# Minibinder design review: Oenococcus oeni biotin carboxyl carrier protein

The target was the biotin carboxyl carrier protein subunit of acetyl-CoA carboxylase from Oenococcus oeni.

Target sequence: MKEERSIRILAPVAGRITDIQVKQKEKVNAGDVIGTLSVNNVKNEILSETTGIISSINVNVGDRVIATDTLFEIASDE

Starting minibinder: MPSPADRLRRIARRRLGRNIPGLRFRTPGGRDLSAAEVEAAIADAPGSPDDILDALDRRYPRVFFFIRDEDGNAHVMNVDQLRRLRRRR

The two are predicted to dock like this:
Amino acid sequence: MKEERSIRILAPVAGRITDIQVKQKEKVNAGDVIGTLSVNNVKNEILSETTGIISSINVNVGDRVIATDTLFEIASDE
Amino acid sequence: MPSPADRLRRIARRRLGRNIPGLRFRTPGGRDLSAAEVEAAIADAPGSPDDILDALDRRYPRVFFFIRDEDGNAHVMNVDQLRRLRRRR
């Protein structure tokens, strides 16, 4: 097993969380859509930067976030 | 001697307000662009950040910046998201 690194996935822009597509401890691959954020009623996908295991989900559907808020943490294989 | 790829890193750094040691570009189909492909895409762009970003987006529509910042945080955003990210200068 490779050494795991905790990577925080940050909000790319300000908006409201409209969907969370992963659960705690779920395996994800780099580029997977893990949630959705609404900006002025336009859907923005939140992608994982890395392959690994979801270690934390820091938001709930309906939450307002600003750019650089931590949305997810991933124990990264990379 | 800034390369064209260093210019994109500088643009991202200014928008995010932190150093960007990790920067990769990935198409919607999941292919990582090489440094040479990125450099070729923006080689003839005028010098403004918006012109450089437009050139990249024109050649590789909906490309994603896969950014790892100096604190180990990850930002994944397309050209439109990066352009809309407003930071006080």
């Amino acid at each position: 097993m490779k050494e795991e690194r905790s990577i925080r996935i940050l909000a790319p822009v300000a908006g409201r969380i409209t969907d969370i597509q992963v659960k705690q401890k779920e395996k994800v691959n780099a580029g997977d859509v893990i949630g959705t954020l609404s900006v002025n009623n336009v859907k923005n996908e939140i992608l994982s930067e890395t392959t690994g295991i979801i270690s934390s989900i820091n938001v709930n559907v309906g939450d307002r976030v600003i750019a650089t808020d931590t949305l997810f943490e991933i124990a990264s294989d990379e | 001697m800034p390369s064209p790829a260093d210019r994109l890193r500088r643009i991202a750094r200014r928008r995010l307000g932190r150093n960007i040691p990790g920067l990769r570009f990935r198409t919607p189909g999941g292919r990582d662009l090489s440094a040479a492909e990125v450099e070729a895409a923006i080689a003839d762009a005028p010098g403004s950040p918006d012109d450089i970003l437009d050139a990249l987006d024109r050649r590789y529509p909906r490309v994603f910046f896969f950014i790892r910042d100096e604190d180990g945080n990850a930002h994944v955003m397309n050209v439109d998201q990066l352009r809309r990210l407003r930071r006080r200068r």

All structures and binding outcomes described here were computed, not measured.

## F66L/L85V

In the starting design, which served as the template, Phe66 rested against target Gly31 and Glu49, while Leu85 grazed target Pro12 and Ala67. Given F66L/L85V, the model expected greatly diminished binding. No reliable pose emerged. Leucine may have lacked the ring's flat packing surface, though either mutation could have been responsible.

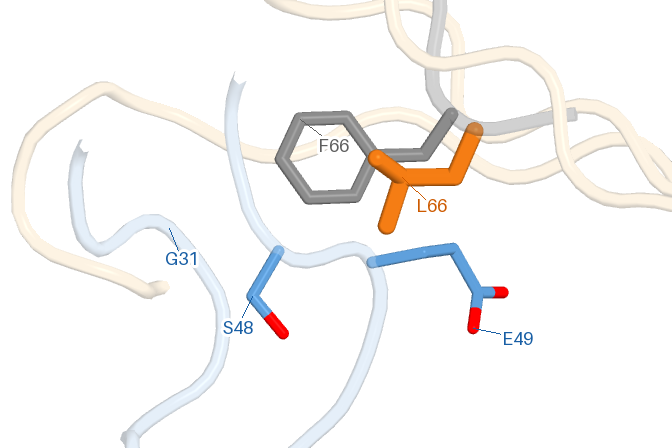
F66L beside target Gly31, Ser48 and Glu49, with the old side chain gray, the new one orange and target residues blue. The close-ups each come from a single predicted structure, whose polar contacts are dashed; some don't hold up in repeat predictions, and the text doesn't count them.

## R26K/D69E

Binder Arg26 and Asp69 lightly touched target Ala30 and Leu10, respectively. According to the structural model, R26K/D69E sharply decreased binding. The variant could not be placed with confidence, a result that such faint contacts and charge-preserving mutations did not explain.

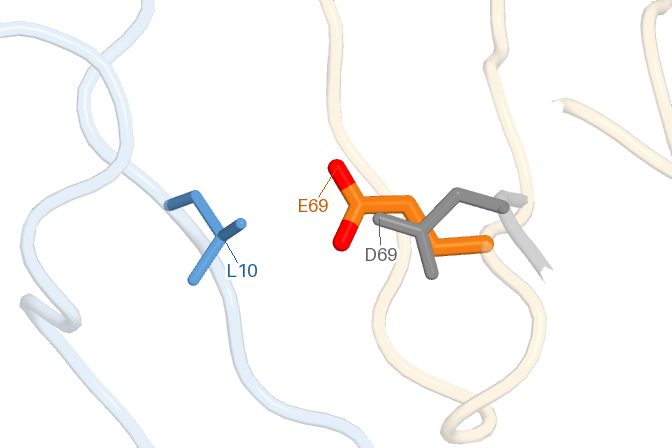
D69E near target Leu10, with the variant overlaid on the template's pose.

## F66D/Q81L

Binder Phe66 covered target Gly31 and Glu49; binder Gln81 lay against target Pro12 and Val13 and hydrogen-bonded to Asn44. Predicted affinity following F66D/Q81L fell far below the template's. The pose was uncertain, but aspartate plausibly repelled target Glu49, and leucine's side chain could offer no hydrogen bond.

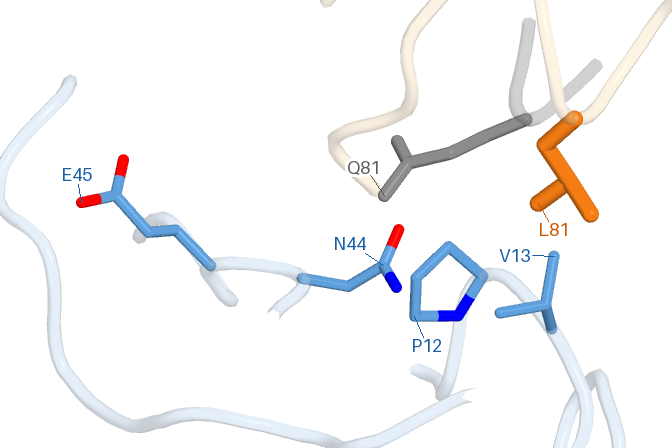
Q81L overlaid on the template's pose, near target Pro12, Val13, Asn44 and Glu45.

## N73F/M77V

On the binder's third strand, Asn73 hydrogen-bonded to target Arg8 and contacted Leu10, while Met77 met target Pro12. The computed verdict on N73F/M77V was much weaker binding. No dependable complex was obtained. Losing the polar amide, or the reach of methionine, may have loosened this strand's hold.

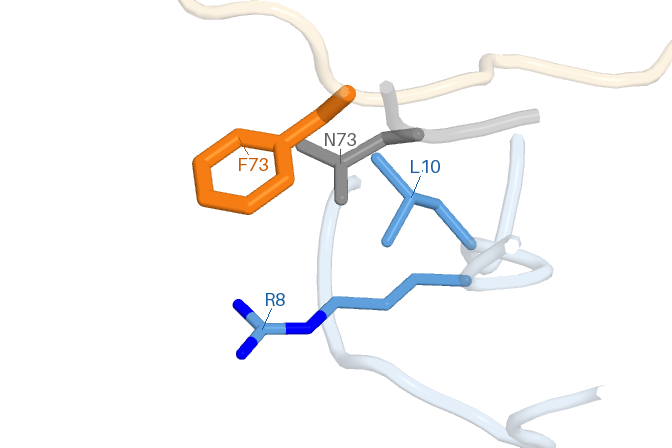
N73F beside target Arg8 and Leu10.

## F64Q/H75I

Binder Phe64 leaned on target Leu47, and binder His75 on target Leu10. With F64Q/H75I in place, the target was predicted to be engaged far better, and this variant became the template.

Gln64 only brushed target Leu47, but Ile75 spanned target Leu10 and Pro12. Binder Gly72 gained a backbone hydrogen bond with target Arg8, and binder Arg68 a hydrogen bond to target Thr50, although binder Asn73 stopped packing against that arginine. Isoleucine, nonpolar and strand-favoring, probably suited this hydrophobic patch, but its contribution was not separated from that of Gln64.

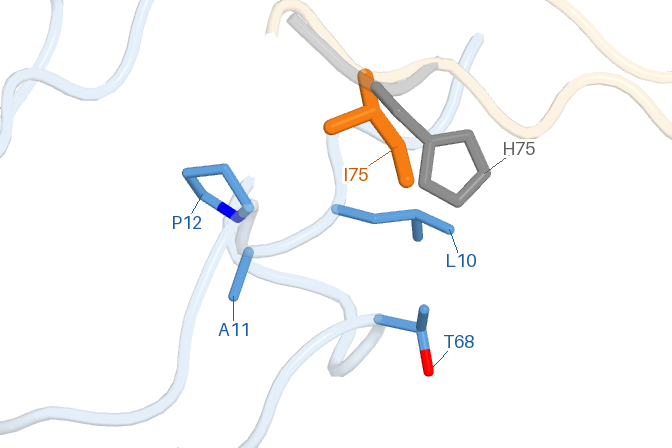
H75I beside target Leu10, Ala11, Pro12 and Thr68.

## R14E/V79A

Arg14 and Val79, in the binder's first and fourth helices, made no consistent target contact. Given R14E/V79A, the model expected essentially unaltered binding, so the template was retained. Neither replacement engaged the target, which likely explained the tolerance.

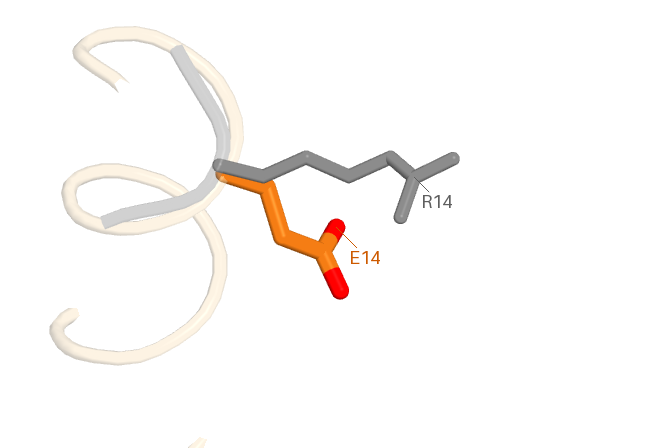
R14E, with no target residue close enough to draw.

## G72R/A74F/L85M

Binder Gly72 paired with the backbone of target Arg8. Binder Ala74 paired with target Arg8 and Leu10 and contacted Glu49, while binder Leu85 skimmed target Ala67. According to the structural model, G72R/A74F/L85M greatly decreased binding.

Arg72 lost the backbone bond and only grazed target Arg5, Ile7 and Arg8. Phe74 kept its bonds and reached target Ile7, and Met85 settled against target Ala67. However, binder Arg26, Phe66 and Arg68 lost interactions with target Ala30, Gly31 and Glu49, respectively. Repulsion between arginines, or a bulky ring displacing neighboring strands, may have outweighed the added packing.

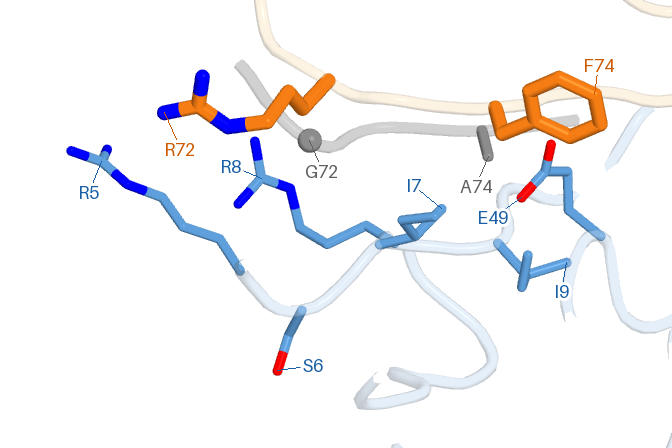
A74F and G72R among target Arg5, Ile7, Arg8 and Glu49.

## M1S/R83K

Neither the binder's terminal Met1 nor its helical Arg83 contacted the target steadily. Predicted affinity following M1S/R83K increased, and both mutations entered the template. The new residues also stayed off the interface, while binder Arg68 came close to the like-charged target Arg5. These contacts did not account for the gain.

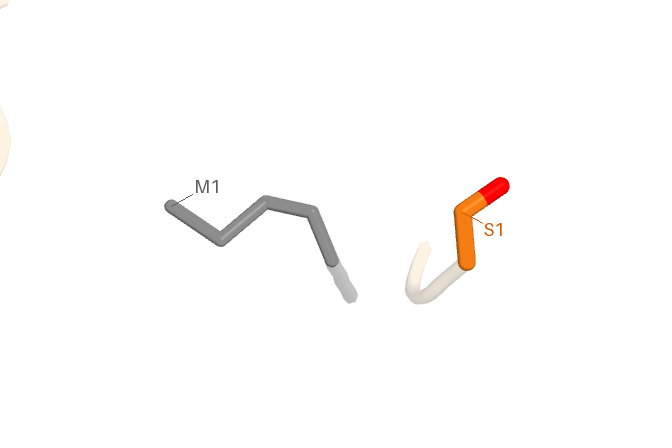
M1S, with the old binder overlaid on the new pose and no target residue nearby.

## Q64P/A74L

Binder Gln64 brushed target Leu47, while binder Ala74 bonded to the backbone of target Arg8 and Leu10 and touched Glu49. For Q64P/A74L, the prediction was binding far weaker than the template's. No trustworthy pose remained. Proline may have disrupted the binder's second strand, and leucine, like phenylalanine earlier, may have been too large at position 74.

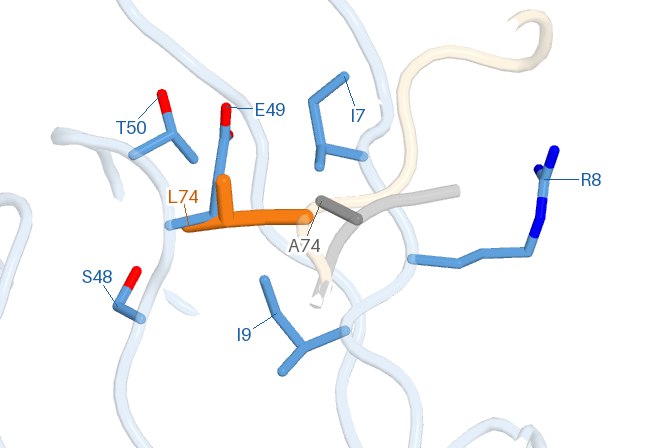
A74L overlaid on the template's pose, near target Ile7, Arg8, Ile9 and Glu49.

## Q64E/F66E/M77Q

Binder Gln64 skimmed target Leu47, binder Phe66 covered target Ala30, Gly31 and Glu49, and binder Met77 met target Pro12. With Q64E/F66E/M77Q in place, modelled engagement was far worse than the template's. The binding geometry was unresolved. The likely costs were lost nonpolar packing and added negative charge near target Glu49.

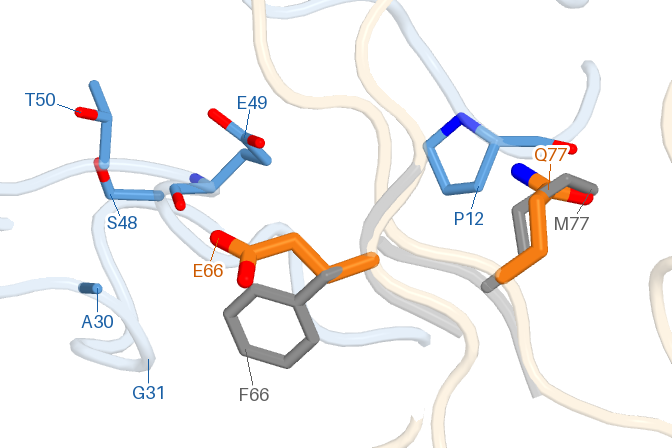
F66E and M77Q overlaid on the template's pose, near target Pro12, Ala30, Gly31 and Glu49.

## R24L/M77H/R84K

Binder Arg24 held target Glu49 through a salt bridge and a hydrogen bond to its backbone. Binder Met77 rested on target Pro12, and binder Arg84 grazed target Val39. Given R24L/M77H/R84K, the model expected severely diminished binding. It found no convincing pose. Leucine could replace neither of Arg24's polar interactions, and histidine may have fitted the proline poorly.

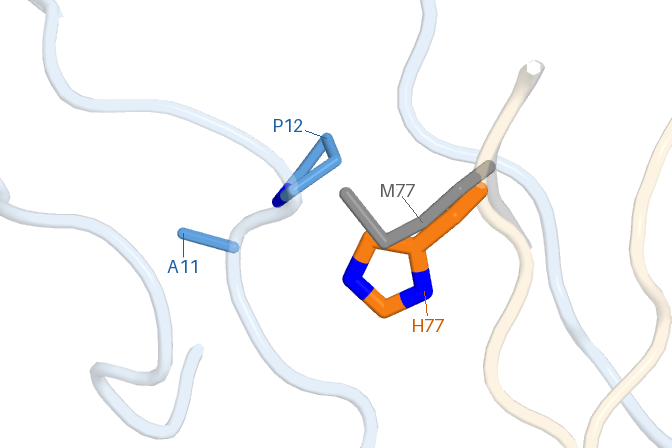
M77H overlaid on the template's pose, near target Ala11 and Pro12.

## R68K/V76N

Binder Arg68 lay against target Ile7, formed a salt bridge with Glu49 and hydrogen-bonded to Thr50. Binder Val76 contacted target Leu47 and Glu49. According to the structural model, R68K/V76N decreased binding steeply. Placement became unreliable. Lysine kept the charge but perhaps missed arginine's hydrogen-bonding geometry, while asparagine may have been too polar beside target Leu47.

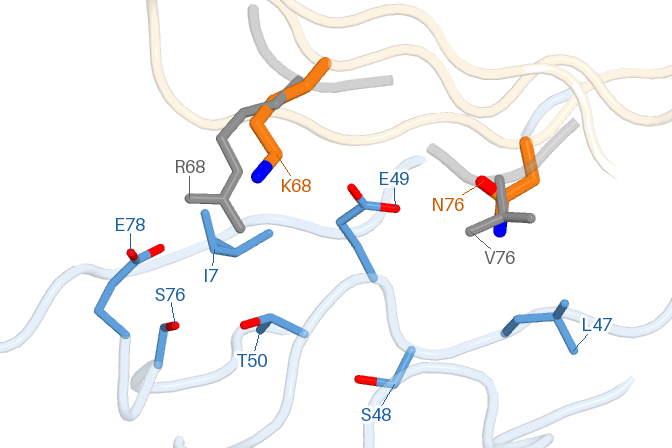
R68K and V76N near target Ile7, Leu47, Glu49 and Thr50.

## R18K/R26K/F66M

Binder Arg18 brushed target Leu10 and Thr68, binder Arg26 hydrogen-bonded to the backbone of target Ala30, and binder Phe66 covered target Ala30, Gly31 and Glu49. Predicted affinity following R18K/R26K/F66M decreased relative to the template. Lys18 made no steady contact, Lys26 touched target Ala30 without the bond, and Met66 retained only target Glu49. A looser hold on the target's Ala30–Gly31 loop was the probable cause.

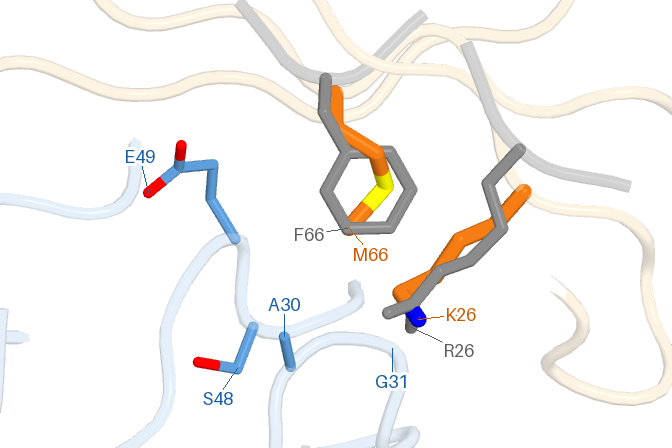
F66M and R26K beside target Ala30, Gly31, Ser48 and Glu49.

## R14E/P21V/G72W

Binder Arg14 and Pro21 lacked steady target contacts, while Gly72 offered only its backbone bond to target Arg8. The computed call for R14E/P21V/G72W was improved binding, making this variant the template.

Trp72 preserved that bond and lay against target Arg5 and Ile7, and binder Ile75 also reached target Ala11. Binder Arg68 no longer sat close to target Arg5, though binder Arg24 lost its salt bridge and Gln81 its contact with target Val13. An indole can pack against arginine without the repulsion suspected for Arg72, but the accompanying mutations may also have mattered.

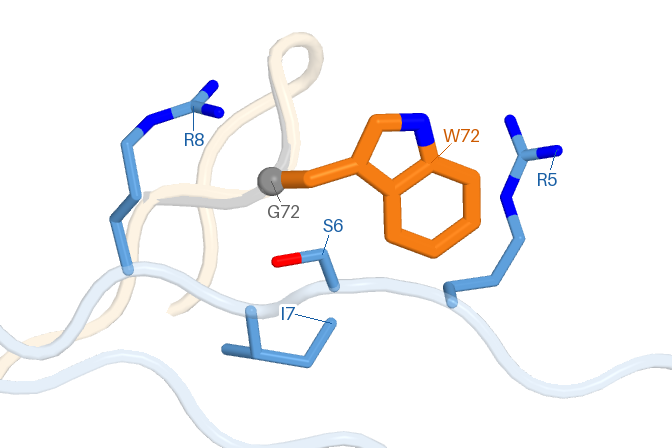
G72W beside target Arg5, Ser6, Ile7 and Arg8.

## L16P/F66L/R88L

Binder Leu16 grazed target Thr68, binder Phe66 covered target Ala30, Gly31 and Glu49, and binder Arg88 had no steady target partner. With L16P/F66L/R88L in place, predicted engagement was far worse than the template's.

Pro16 and Leu88 made no lasting contact, and Leu66 kept only target Glu49. Binder Arg26 and Arg68 lost hydrogen bonds to target Ala30 and Glu78, respectively, although binder Arg24 gained a salt bridge to the latter and Gln81 regained target Val13. Losing the ring again looked costly, but proline could also have distorted the first helix.

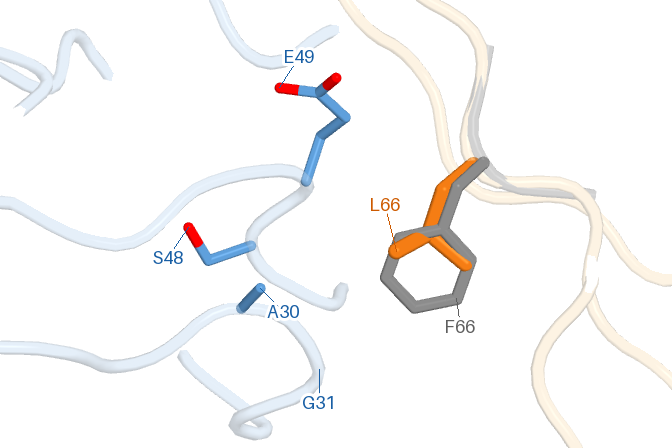
F66L beside target Ala30, Gly31, Ser48 and Glu49.

## W72G/I75A

Binder Trp72 lay against target Arg5 and Ile7, and binder Ile75 against target Leu10, Ala11 and Pro12. Given W72G/I75A, the model expected roughly unaltered binding, and the template was kept. Gly72 retained the backbone bond to target Arg8, while Ala75 only skimmed target Leu10 and Glu49. Backbone pairing may therefore have mattered more than these side chains, which cautioned against crediting them alone for the earlier gains.

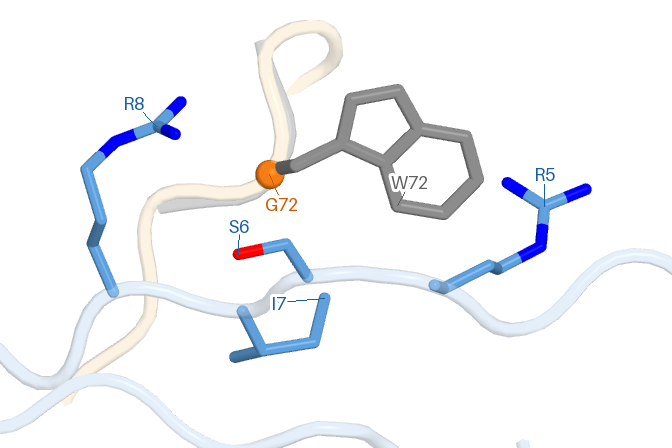
W72G beside target Arg5, Ser6, Ile7 and Arg8.

## M1S/R14E/P21V/F64Q/G72W/H75I/R83K

The best design combined these mutations. Its interface was confidently modelled, and it was predicted to bind far better than the starting design.

Final sequence: SPSPADRLRRIARERLGRNIVGLRFRTPGGRDLSAAEVEAAIADAPGSPDDILDALDRRYPRVQFFIRDEDWNAIVMNVDQLKRLRRRR

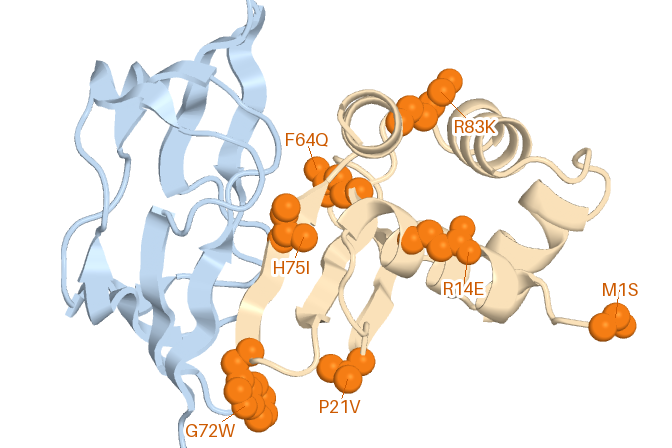
The final complex, with the target pale blue, the binder pale orange and side chains differing from the start as orange spheres.

## What the target wants from a binder

The predictions favored a binder strand pairing with target Arg8 and Leu10 through the backbones of positions 72 and 74, with a small alanine at 74. Glycine or tryptophan served at 72, and isoleucine or alanine at 75. They also favored aromatic Phe66 over target Ala30, Gly31 and Glu49, and nonpolar Val76 and Met77 against target Leu47 and Pro12.

The preferred polar contacts came from binder Arg24 and Arg68 at target Glu49, and from binder Arg26, Asn73 and Gln81 at target Ala30, Arg8 and Asn44, respectively.

The predictions disfavored acidic or aliphatic residues at binder position 66, bulk at 74, arginine at 72, polar residues at 76 or 77, new prolines in helices or strands, and lysine in place of Arg26 or Arg68. Because every variant combined mutations, each of these preferences remains an inference.